The target is a bacterial DUF4248 domain-containing protein.

Target sequence: MPDEDFKIRSYGFQELAQLYLPHIQPRSASIRLRAWIDRSPELSQKLENLGLLKGCRILTPEMVREIVKVVGKP

Starting nanobody binder, numbered sequentially along its chain: QVQLVESGGGSAQPGGSLRLSCAVSGSISRIFTLGWFRQAPGKQRELVARIRSFDDSTNYADSVKGRFTISRDNGWNTVYLQSNSLKPEDSAVYYCNVFAERLGTDDEDDYWGQGTQVTVSS

Every structure and binding outcome here is a computed prediction, with nothing measured.

## Variant 1: position 99

Does predicted binding to the target drop with F99->Y?

Result: Yes, it drops sharply. In the starting design, the binder's F99, in CDR3, rests against the target's V68 and K73. Tyrosine adds only a hydroxyl, yet the variant cannot be placed reliably on the target, which leaves the cause unclear.

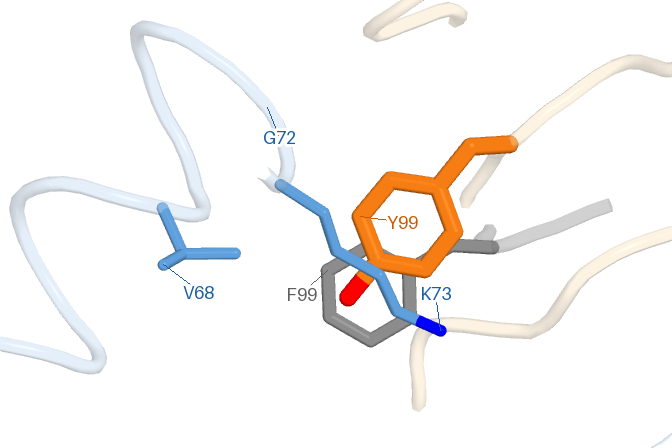
F99->Y near the target's V68 and K73, with the old side chain gray, the new one orange and target residues blue. Each close-up shows one of several predicted models, with close polar atoms joined by dashes; the description keeps to bonds found in a majority of the models.

## Variant 2: position 108

Does E108->L hurt or help predicted binding?

Result: It hurts badly. The binder's E108, in CDR3, lies against the target's helical R65 and K69 and forms a salt bridge with R65. Leucine cannot pair with either positive charge, which may be why no dependable complex emerges.

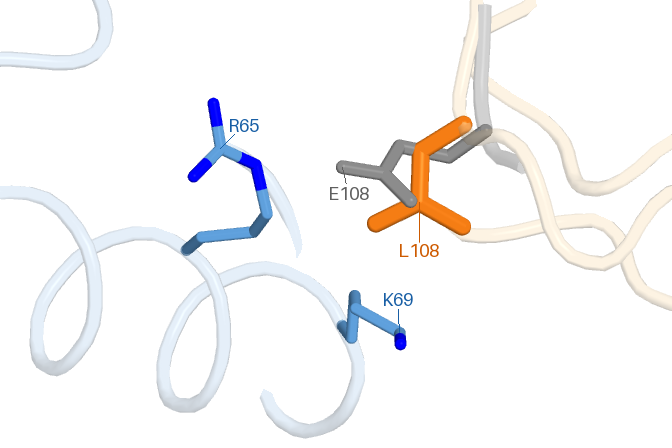
E108->L, overlaid on the earlier pose, near the target's R65 and K69.

## Variant 3: positions 54 and 55

Is predicted binding increased, decreased or unchanged by F54->Y + D55->N?

Result: Greatly decreased. In the binder's CDR2, F54 sits on a hydrophobic patch formed by the target's W36, V70 and V71, while D55 only grazes W36. The variant's position on the target is uncertain, and neither mutation can be blamed individually.

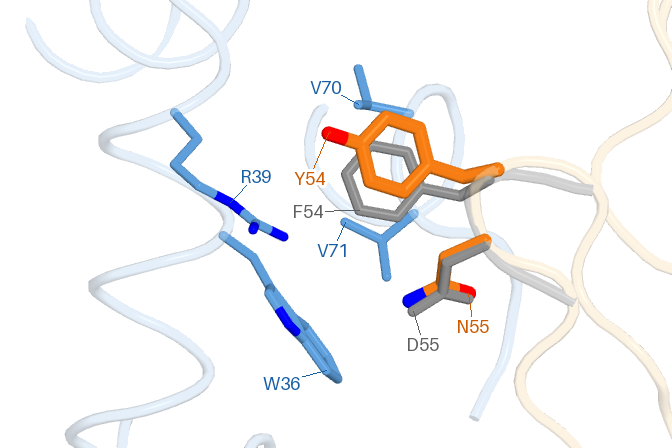
F54->Y + D55->N, overlaid on the earlier pose, near the target's W36, R39, V70 and V71.

## Variant 4: positions 54 and 99

Is the binder predicted to be worse after F54->Y + F99->Y than the best design so far?

Result: Yes, much worse. Both binder phenylalanines, which meet the target's valines, gain a hydroxyl, and no reliable binding arrangement is found. F99->Y alone is already damaging in this background, so the pair says little about position 54.

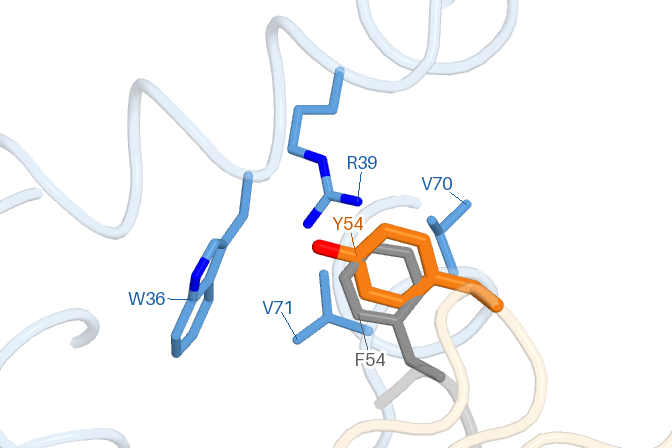
F54->Y near the target's W36, R39, V70 and V71.

## Variant 5: positions 50 and 54

Does predicted binding drop with R50->N + F54->V?

Result: Yes, steeply. The binder's R50, in CDR2, forms a salt bridge with the target's D5, hydrogen bonds to the backbone of P74, and lies against K73 despite their like charges. Asparagine lacks that reach and charge, and valine offers the target's W36 patch less surface than phenylalanine. Either loss could explain why the model settles on no clear complex.

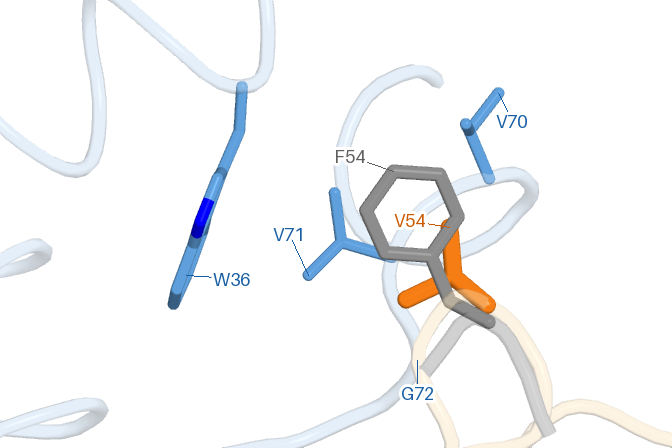
F54->V, overlaid on the earlier pose, near the target's W36, V70 and V71.

## Variant 6: position 32

Does F32->Y hurt or help predicted binding?

Result: It hurts considerably. The binder's F32, in CDR1, leans on the target's K69. The bulkier, more polar tyrosine may fit poorly there, but without a trustworthy structure this is only a guess.

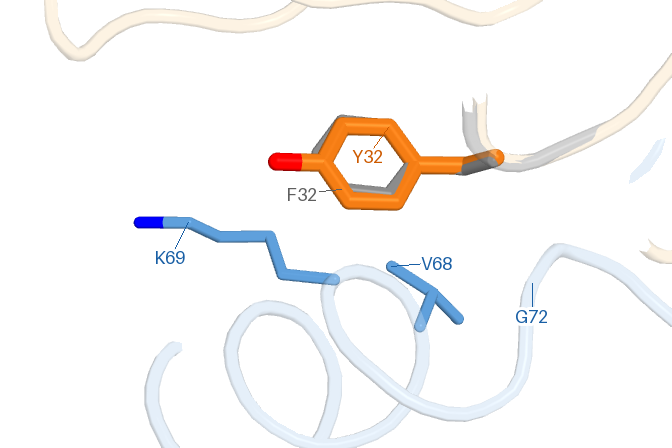
F32->Y, overlaid on the earlier pose, near the target's V68, K69 and G72.

## Variant 7: position 108

Is predicted binding increased, decreased or unchanged by E108->F?

Result: Decreased. The binder's new ring still touches the target's R65 and K69 and also reaches I8 and V68, but the salt bridge with R65 is gone. Some contacts form elsewhere, while the binder loses the R50 salt bridge to the target's D5 and the T33 hydrogen bond to the target's K73. Together with the leucine variant, this suggests that hydrophobic packing cannot replace an acid beside these basic residues. The starting design remains the best design so far.

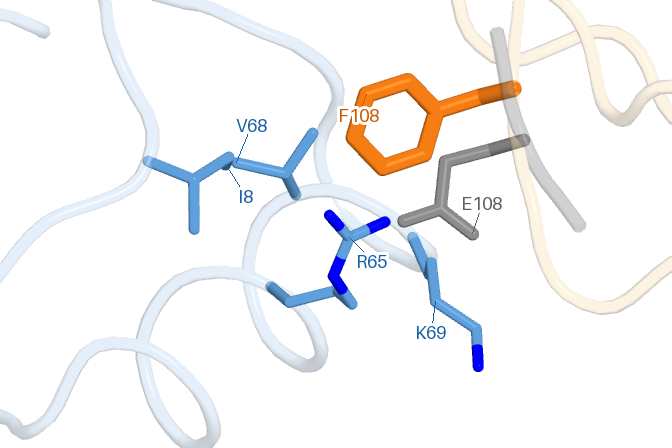
E108->F near the target's I8, R65, V68 and K69.

## Variant 8: positions 33 and 54

Is the binder predicted to be worse after T33->N + F54->Y than the best design so far?

Result: No, it is predicted to bind far better. In the binder's CDR1, N33 keeps threonine's hydrogen bond to the backbone of the target's K73 and adds packing against G72 and K73. The binder's Y54 still covers the target's W36, V70 and V71, and now also touches R39 and hydrogen bonds to the backbone of W36.

Both positions gain contacts, so this variant cannot divide the credit, and the earlier losses with Y54 show that tyrosine is no guarantee. Both mutations are carried forward.

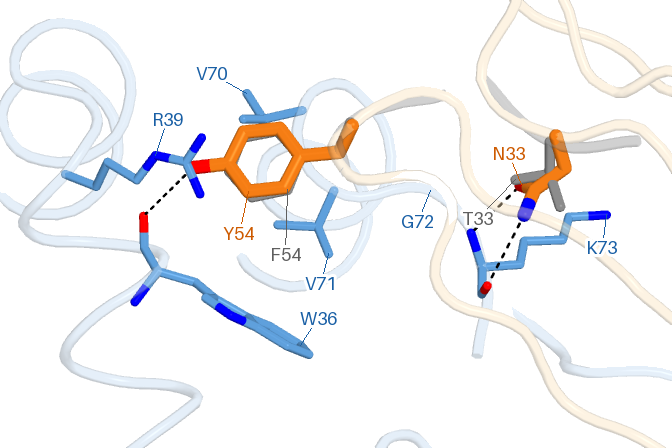
T33->N + F54->Y near the target's W36, R39, V70, V71, G72 and K73.

## Variant 9: positions 33 and 50

Does predicted binding drop with N33->E + R50->Y?

Result: Yes, heavily, and the binder has no well-defined placement. Its N33 and R50 both hold the target's terminal loop, at K73 and P74. Glutamate lacks asparagine's hydrogen bond donor, and tyrosine cannot form a salt bridge with the target's D5, so either could be responsible.

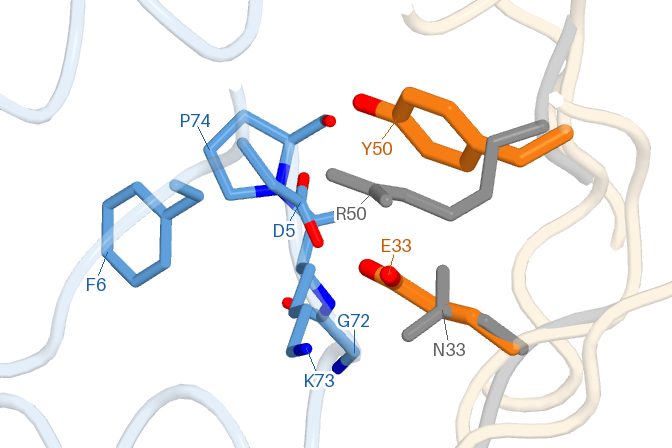
N33->E + R50->Y, overlaid on the earlier pose, near the target's D5, G72, K73 and P74.

## Variant 10: position 99

Does F99->Y hurt or help predicted binding now that the binder has N33 and Y54?

Result: Neither. Tyrosine meets the target's V68 and K73 just as phenylalanine does, though the binder's E108 stops packing against the target's R65. A mutation that is so costly in the starting design is tolerated here, perhaps because the rest of the interface is more secure. The best design so far keeps F99.

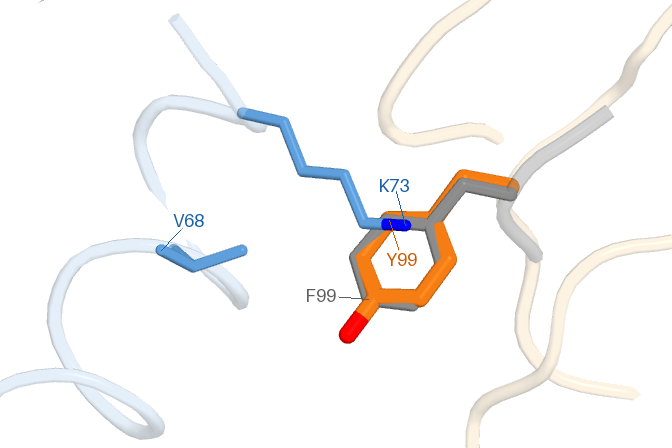
F99->Y near the target's V68 and K73.

## Variant 11: position 100

Is predicted binding increased, decreased or unchanged by A100->G?

Result: Decreased. Neither residue at this CDR3 position makes lasting contact with the target, and the binder's E101 even gains a salt bridge to the target's K69. The contacts do not explain the loss, although glycine might make the loop too flexible. A100 stays.

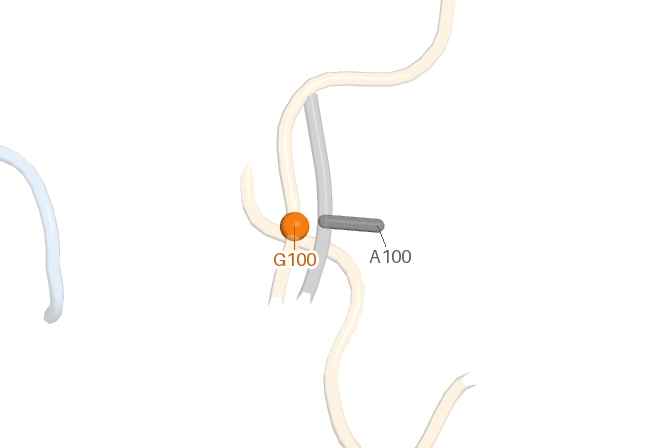
A100->G, with no target residue close enough to be drawn.

## Variant 12: position 32

Is the binder predicted to be worse after F32->M than the best design so far?

Result: No, its predicted binding improves. Methionine keeps the contact with the target's K69. The binder's R30, also in CDR1, gains a hydrogen bond to that lysine's backbone, while its E108 loses packing against the target's R65. A slim, flexible side chain may let CDR1 settle more easily than the ring of phenylalanine or tyrosine does. M32 is carried forward.

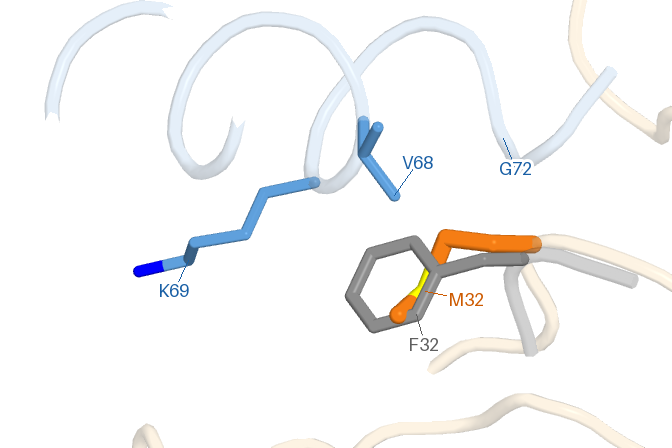
F32->M near the target's V68, K69 and G72.

## Variant 13: position 33

Does predicted binding drop with N33->T?

Result: Yes, markedly. The restored threonine only brushes the target's V71 and G72, giving up asparagine's packing and its hydrogen bond to K73. The binder's F37 and R50 also lose their contacts with the target's D5, and a few new contacts elsewhere do not compensate. This reversal shows that N33 matters individually, probably because its longer amide side chain reaches the loop backbone more easily. N33 stays.

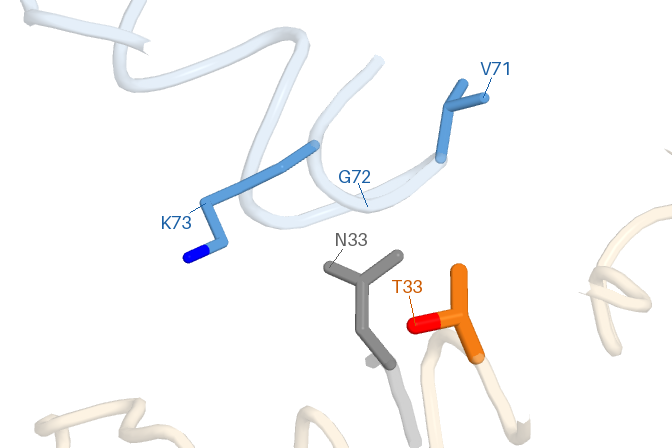
N33->T near the target's V71, G72 and K73.

## Variant 14: position 55

Does D55->N hurt or help predicted binding?

Result: It helps. Like aspartate, asparagine only skims the target's W36 and R39. However, the binder's nearby S57 now rests against W36, and its E46 no longer sits close to the target's like-charged E4. The benefit seems indirect, perhaps a small shift in CDR2. The same mutation accompanies a large loss in variant 3, so it may depend on context. N55 is carried forward.

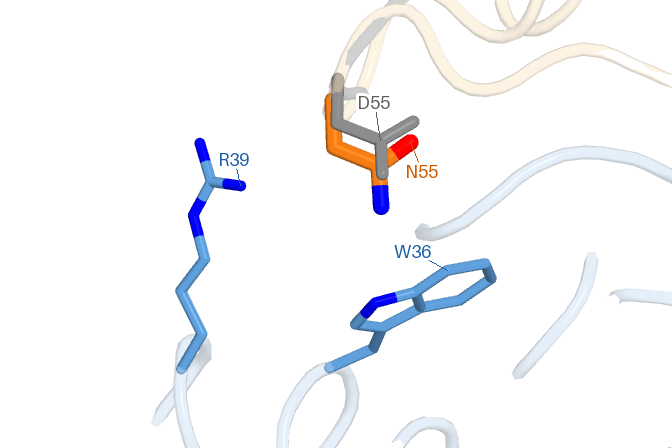
D55->N near the target's W36 and R39.

## Variant 15: position 59

Is predicted binding increased, decreased or unchanged by N59->I?

Result: Decreased. The binder's N59, in CDR2, hydrogen bonds to the backbone of the target's L19 and touches P74. Isoleucine contacts P22 instead, and its side chain cannot hydrogen bond, a likely reason for the loss. The binder's E46 also returns to the vicinity of the target's E4. N59 stays.

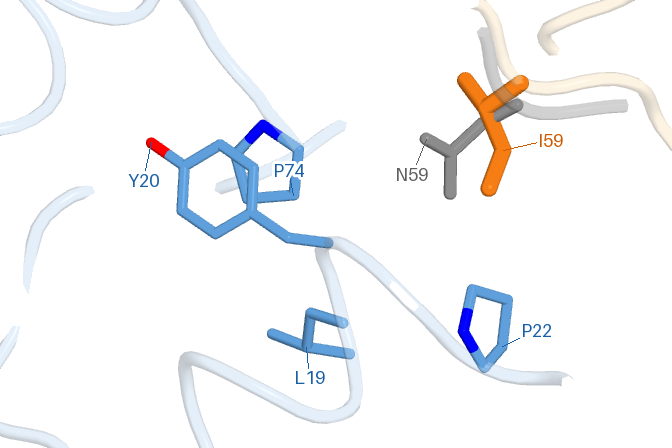
N59->I near the target's L19, Y20, P22 and P74.

## Variant 16: positions 30 and 52

Is the binder predicted to be worse after R30->Q + R52->W than the best design so far?

Result: Yes, far worse, with no credible complex. The binder's R30 hydrogen bonds to the backbone of the target's K69. Its R52, in CDR2, lies against the target's Y20, V71 and G72 and hydrogen bonds to the backbone of K73. Shorter glutamine and bulky tryptophan may each fail to make these bonds, but their effects cannot be separated.

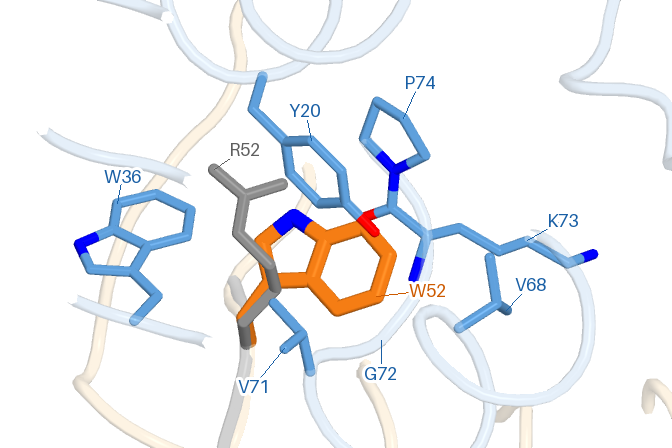
R52->W, overlaid on the earlier pose, near the target's Y20, V71, G72 and K73.

## Variant 17: position 50

Does predicted binding drop with R50->F?

Result: Yes, sharply. Phenylalanine merely rests on the target's P74, losing arginine's hydrogen bond there, its packing on K73 and its salt bridge with D5. The binder's framework residue F37 also loses contact with D5. Removing the like charge beside the target's K73 is evidently not worth this cost. All three replacements of R50 occur in much poorer variants, and this one isolates the position.

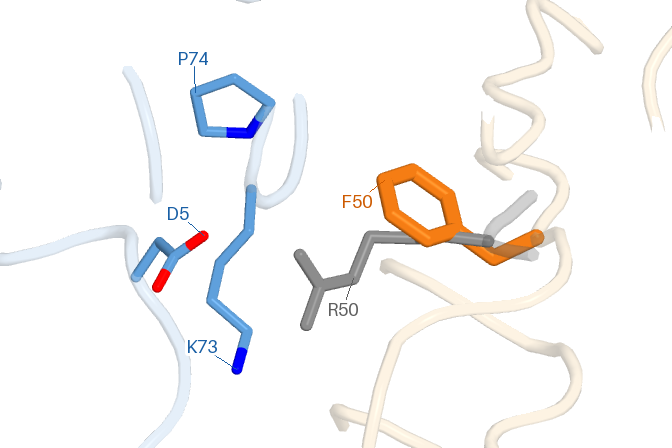
R50->F near the target's D5, K73 and P74.

## What this target favors

The best design overall is variant 14, carrying F32->M + T33->N + F54->Y + D55->N. It is predicted to bind far better than the starting design, with a confidently modelled interface.

Final sequence: QVQLVESGGGSAQPGGSLRLSCAVSGSISRIMNLGWFRQAPGKQRELVARIRSYNDSTNYADSVKGRFTISRDNGWNTVYLQSNSLKPEDSAVYYCNVFAERLGTDDEDDYWGQGTQVTVSS

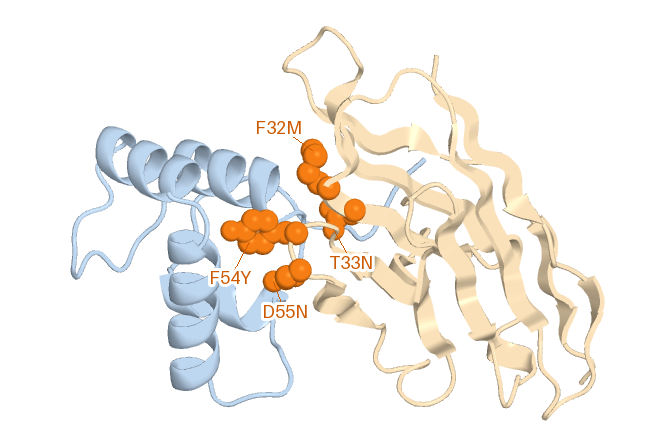
The final complex, with the target pale blue, the binder pale orange and side chains that differ from the start as orange spheres.

The predictions favor a binder that holds the backbone of the target's terminal loop, G72 to P74, with polar side chains. Binder residues N33 and R50 have the clearest support, alongside R52, which is never changed alone. R50 also pairs with the target's D5, and the binder's framework R45 forms a salt bridge with the target's D3.

Around that core, the predictions favor aromatic side chains on the target's hydrophobic patches: the binder's Y54 on W36, V70 and V71, and its F99 or Y99 on V68 and K73. They also favor flexible methionine at binder position 32, neutral asparagine at 55, and asparagine at 59 to bond with the target's L19 backbone. Glutamate is preferred at binder position 108, near the target's basic helix, though in the final model it only packs against K69.

The changes to avoid are hydrophobic replacements at binder positions 50, 59 and 108, threonine at 33, glycine at 100 and, at least in the starting background, tyrosine at 32.